The target is a transporter sequence from Gammaproteobacteria, possibly a single domain of the full protein. The site is a mostly helical surface with a few loop residues, where lysines surround aromatic side chains. The starting design is a helical minibinder of 63 residues.

Target: MNNADQPQPLTAEQPKNPLHGFTLEQILNSLLSHYGGYPALAAQIKIKCFIENPSVKSSLKFLRKTPWARTEVETLFIRLRLYR

Starting design: SPLEDEIEDIISKILDKVFAKYPQYWPDMLAEADRQGIKNLTDLEGFKKFYKVIKATIKEKEQ

Each trial mutates the template, meaning the best design so far, and is compared with it. All structures and outcomes here are computed, with each design judged on its predicted interface rather than by experiment.

## Trial 1: L30H

L30, in the binder's second helix, rests against target E72. Replacing it with histidine is expected to hurt badly. The variant cannot be placed reliably on the target, so the cause is uncertain, though a polar ring may fit poorly where leucine sat.

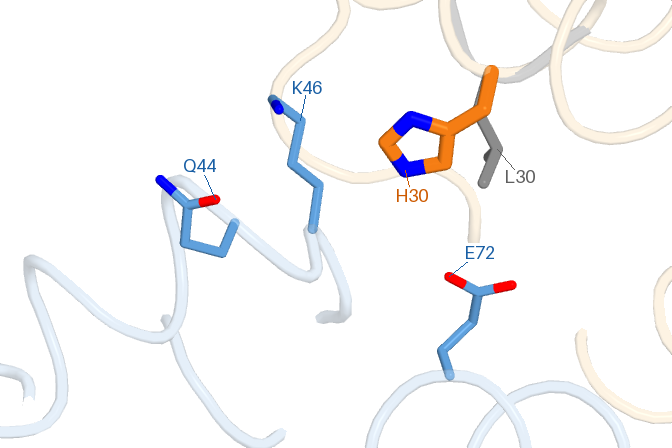
L30H overlaid on the template's pose near target Q44, K46 and E72, with the old side chain gray, the new one orange and target residues blue. The close-ups each come from a single predicted structure, whose polar contacts are dashed; some don't hold up in repeat predictions, and the text doesn't count them.

## Trial 2: W26V

In the same helix, W26 lies against target W68 and hydrogen bonds to target E72. Valine here is expected to hurt a great deal, and no trustworthy complex emerges. A small branched side chain probably cannot replace the broad ring beside W68.

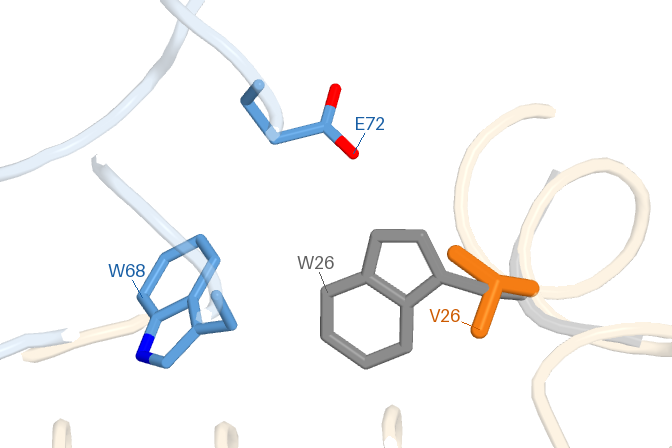
W26V overlaid on the template's pose, with target W68 and E72.

## Trial 3: L41M

Binder loop residue L41 touches target K46, and their backbones share a hydrogen bond. The change to methionine is expected to hurt. The backbone bond survives, but the side chain trades K46 for target W68, while binder T42 picks up target I47. Leucine's fit against K46 may be worth more than these additions.

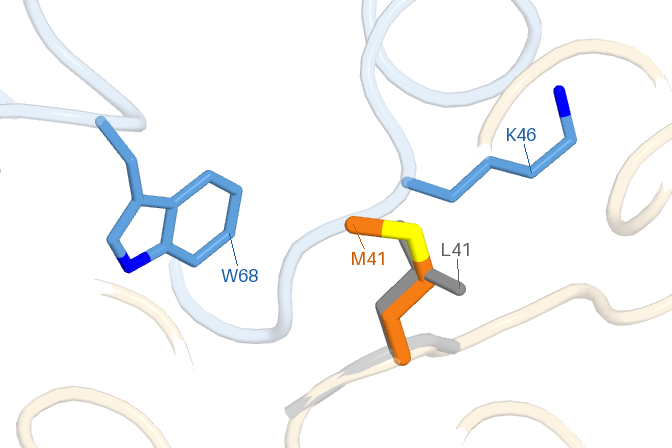
L41M with target K46 and W68.

## Trial 4: F19H

F19, in the first helix, contacts target W68 and T71. Histidine in its place is expected to help greatly, and F19H enters the template. The new ring touches the same residues, so contacts alone don't explain the gain. Perhaps a smaller, more polar ring better suits a spot beside a threonine.

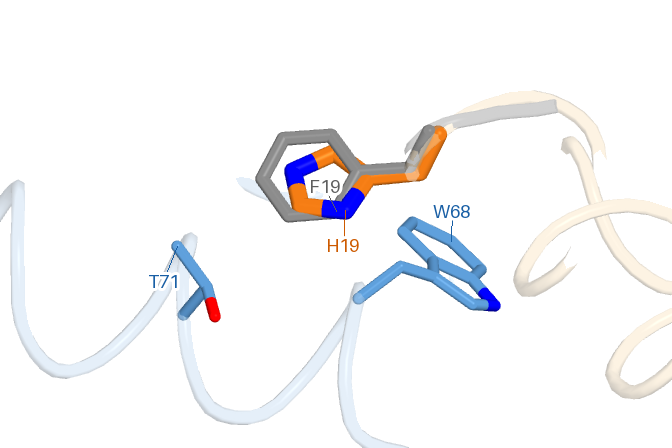
F19H with target W68 and T71.

## Trial 5: D9E

D9, also in the first helix, forms a salt bridge with target K65. Lengthening it to glutamate is expected to hurt. E9 keeps the charge but only grazes the lysine, which suggests that the pairing depends on aspartate's shorter reach.

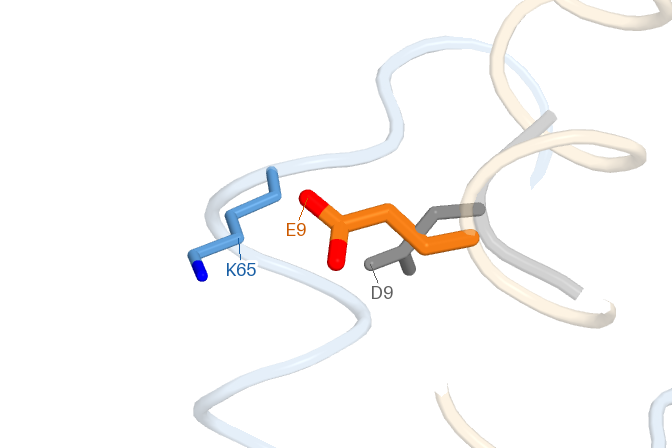
D9E with target K65.

## Trial 6: S12N

One helical turn along, S12 sits against target F62. Asparagine is expected to help, so S12N is carried forward.

N12 keeps F62, adds target T66 and hydrogen bonds to target W68, likely because its amide reaches further than serine's hydroxyl. Other contacts shift too. Binder E8 leaves F62 and takes over from D5 in a salt bridge with target K48, and binder T42 meets target I47. Binder E4 no longer sits near the like charge of target E52.

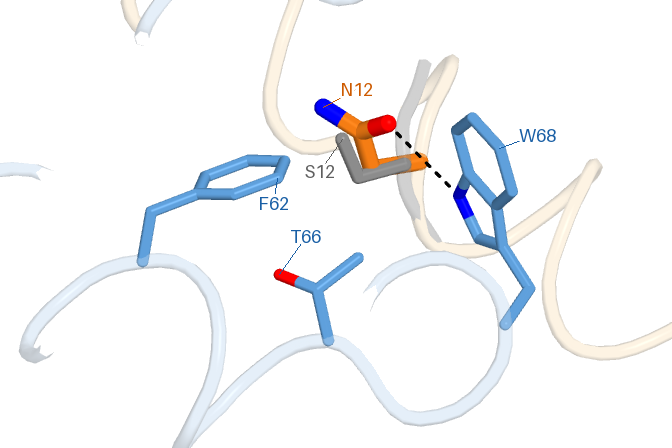
S12N with target F62, T66 and W68.

## Trial 7: D16N/H19F/K55M

Binder D16 touches target P67 and W68 and hydrogen bonds to the W68 backbone. H19 contacts target W68 and T71, while K55, in the third helix, has no lasting target contact. Together, these mutations are expected to hurt severely.

N16 retains only P67, and binder N12 loses its hydrogen bond to W68. F19 touches P67, W68 and T71, and M55 stays off the interface. Lost hydrogen bonds and the reversal of F19H are both plausible causes, but the trial cannot separate them.

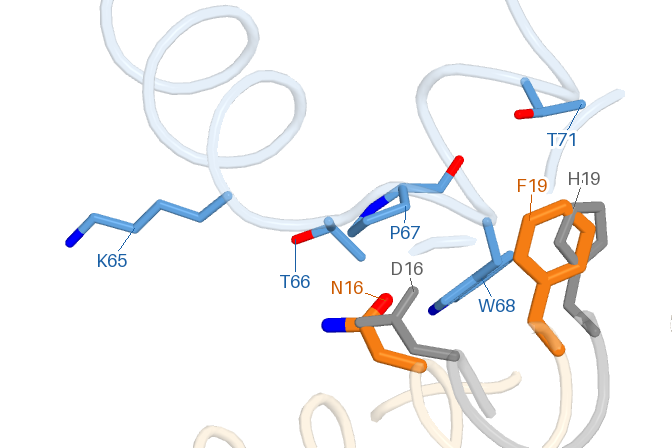
D16N and H19F with target K65, T66, P67, W68 and T71.

## Trial 8: T42F

From the binder's loop, T42 touches target I47 and W68 and hydrogen bonds to the backbone of target K48. Phenylalanine is expected to hurt heavily, and the prediction settles on no dependable arrangement. The ring lacks threonine's hydroxyl and may be too bulky for this space.

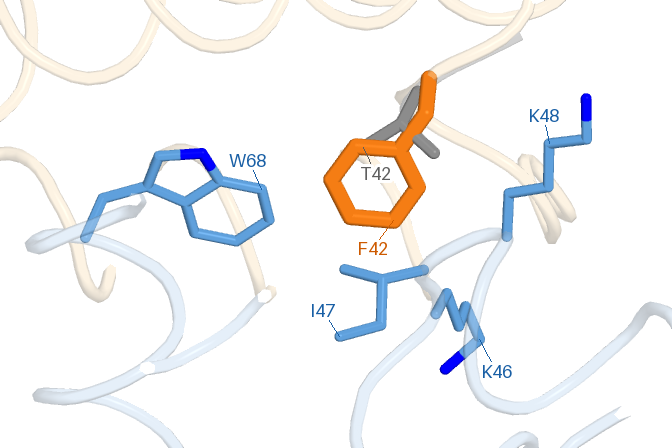
T42F overlaid on the template's pose, with target K46, I47, K48 and W68.

## Trial 9: L15R

L15 gives the first helix a hydrophobic contact with target W68. With arginine, the change is expected to hurt sharply. The binder's position becomes uncertain, possibly because a long, charged side chain disrupts the nonpolar packing around the tryptophan.

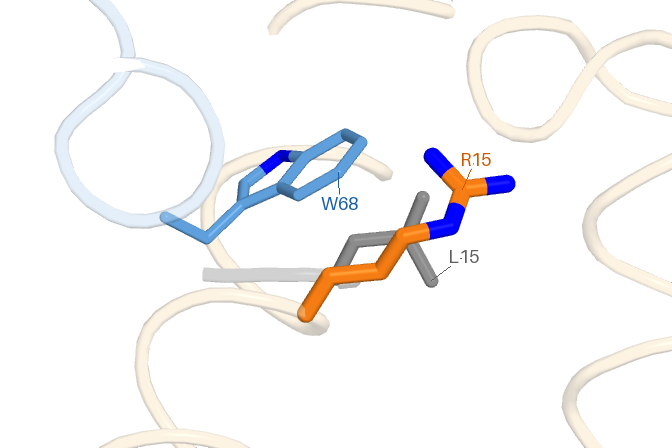
L15R with target W68.

## Trial 10: D16M

This time D16 changes alone, at its contact with target P67 and W68. Methionine is expected to hurt considerably and yields no reliable complex. Its side chain is a poor substitute for aspartate in the hydrogen bond to the W68 backbone, a likely reason for the loss.

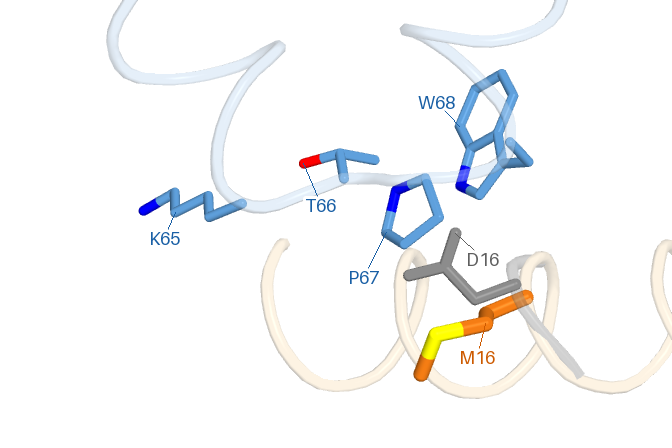
D16M with target K65, T66, P67 and W68.

## Trial 11: L44P

L44, in the binder's third helix, makes no persistent contact with the target. Proline here is expected to hurt. P44 makes no such contact either, so the effect is presumably indirect: proline constrains the backbone and could disturb the neighboring loop.

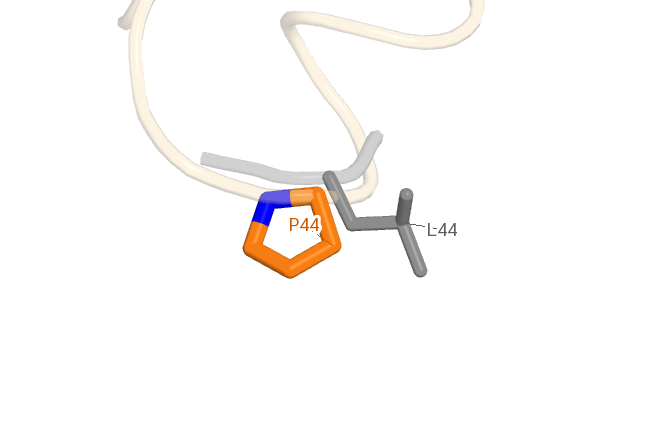
L44P, with no target residue close enough to be drawn.

## Trial 12: E8L/H19L/D34E

Binder E8 lies along target K48 and forms a salt bridge with it. H19 meets target W68 and T71, and D34, in the second helix, pairs with target K46. The combination is expected to hurt substantially.

L8 gives up K48 for target F62, while L19 and E34 keep their predecessors' contacts. In the binder's loop, L41 shifts its packing from K46 to W68, and T42 loses target I47. The missing K48 salt bridge and the loss of histidine may both matter, but no mutation can be singled out.

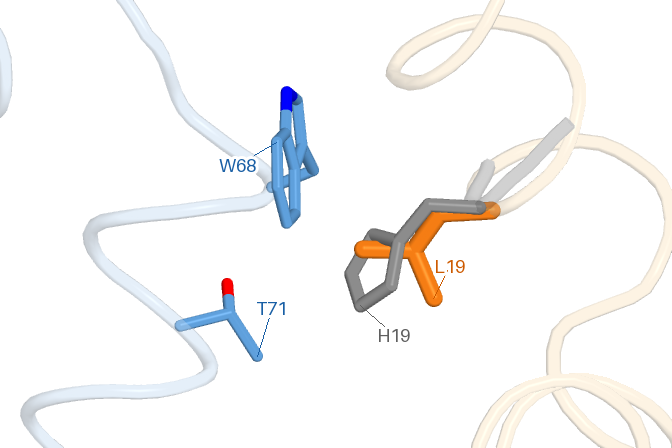
H19L with target W68 and T71.

## Trial 13: N12Y/D16F/K39Q

Binder N12 touches target F62 and T66, D16 touches target P67 and W68, and both hydrogen bond to W68. K39, in the binder's loop, only brushes target K46 and I51. This set is expected to hurt badly, leaving the binder without a credible placement. Large rings may crowd a patch that suits short polar groups, though the individual effects are unknown.

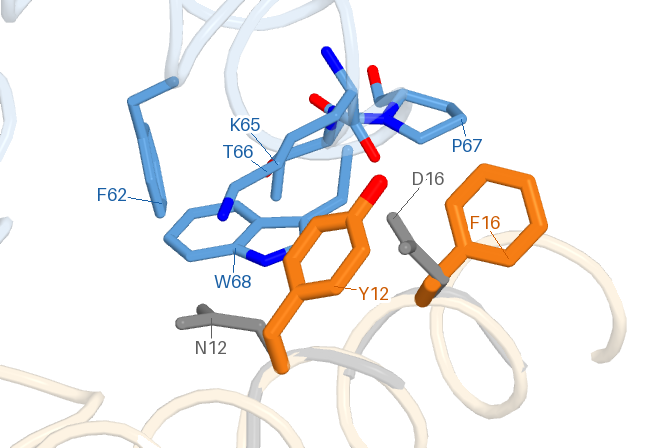
N12Y and D16F overlaid on the template's pose, with target F62, K65, T66, P67 and W68.

## Trial 14: D34T

Binder D34 forms a salt bridge with target K46. Swapping it for threonine is expected to hurt a lot. T34 still hydrogen bonds to the lysine, but a neutral hydroxyl probably cannot match the attraction of a carboxylate.

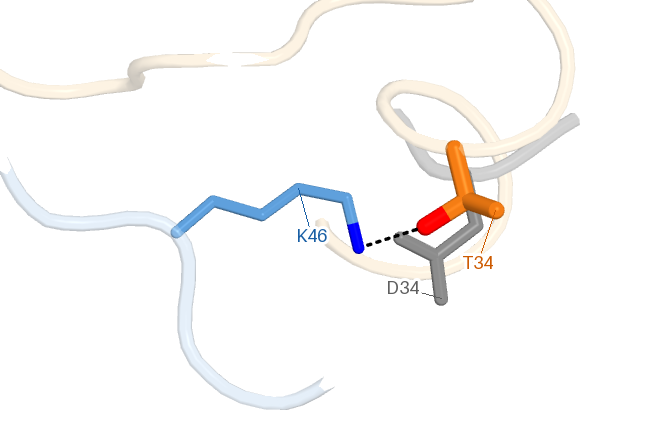
D34T with target K46.

## Trial 15: E6K/L30V/N40D

E6, in the first helix, has no regular target contact, and L30 now only skims target E72. Binder loop residue N40 sits against target K48 and I51. These mutations are expected to help, and all three join the template.

K6 remains off the interface, and V30 lightly touches target K46. D40 keeps both of asparagine's contacts and adds a hydrogen bond to the K48 backbone. Binder H19 now touches and hydrogen bonds to E72, while W26 loses its bond to that residue. Binder T42 loses its K48 backbone bond and its contact with target W68.

An acid may suit this lysine-rich edge, and valine, unlike the earlier histidine, keeps position 30 nonpolar. Still, the credit belongs to the set.

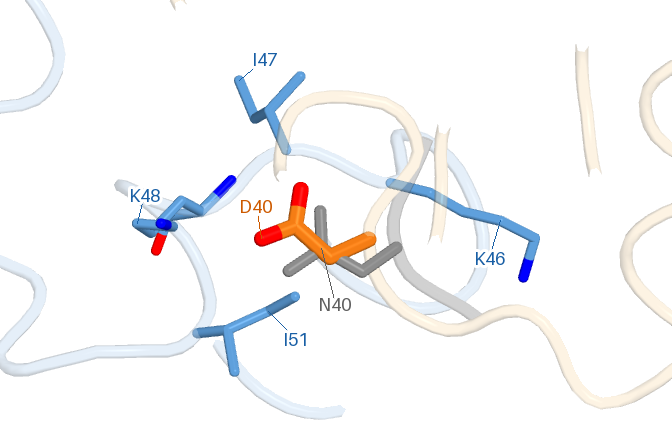
N40D with target K46, I47, K48 and I51.

## Trial 16: E8Q/D16V/W26Y

Binder E8 pairs with target K48, D16 holds target P67 and the W68 backbone, and W26 leans on W68. Changing all three is expected to hurt greatly, and no convincing complex is predicted. The set removes two acids and shrinks an aromatic ring, any of which could contribute.

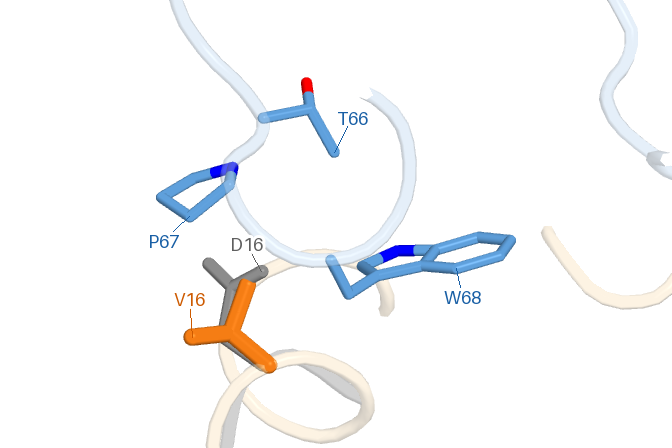
D16V overlaid on the template's pose, with target T66, P67 and W68.

## Trial 17: L15V/H19F/D34E

Binder L15 and H19 both contact target W68, with H19 also touching target T71 and hydrogen bonding to target E72. Binder D34 pairs with target K46. The mutations are expected to hurt severely, and the binding arrangement is left unresolved. Valine may fall short of W68, and phenylalanine cannot hydrogen bond to E72, but neither effect is isolated.

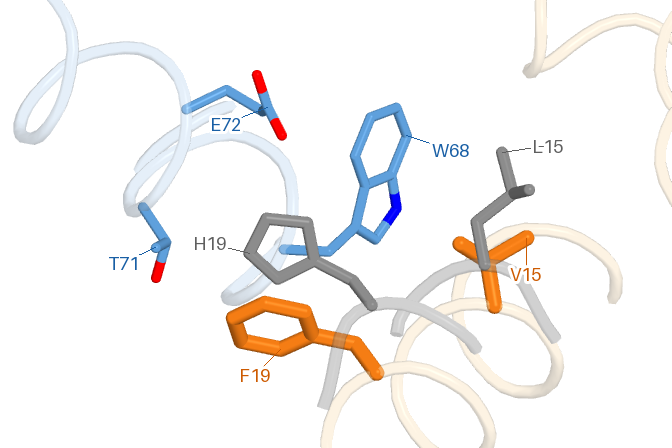
H19F and L15V with target W68, T71 and E72.

## What this target wants

The best design is the template from trial 15, carrying E6K/S12N/F19H/L30V/N40D. It is predicted to be far better than the starting design, and its interface is modelled with confidence.

Final design: SPLEDKIEDIINKILDKVHAKYPQYWPDMVAEADRQGIKDLTDLEGFKKFYKVIKATIKEKEQ

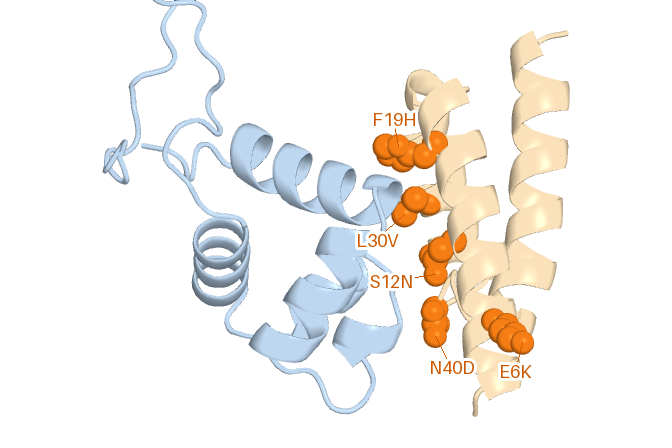
The final complex, with the target pale blue, the binder pale orange and side chains that differ from the start as orange spheres.

The predictions favor a binder built around target W68. Binder L15 and W26 supply bulky hydrophobic surfaces, while N12 and D16 provide short polar side chains that hydrogen bond to the tryptophan and its backbone. At position 19, histidine is preferred to phenylalanine, and in the final model it also reaches target E72.

Around that center, the predictions favor acids facing the target's lysines: E8 for K48, D9 for K65 and D34 for K46. Length matters as well as charge, at least at position 9. In the binder's loop, D40 and L41 hydrogen bond to the target's backbone, and the compact T42 rests against target I47.

The changes to avoid, on these predictions, are shrinking W26, charging position 15, replacing D16 or neutralizing D34. Histidine at 30, methionine at 41, phenylalanine at 42 and proline at 44 are also disfavored.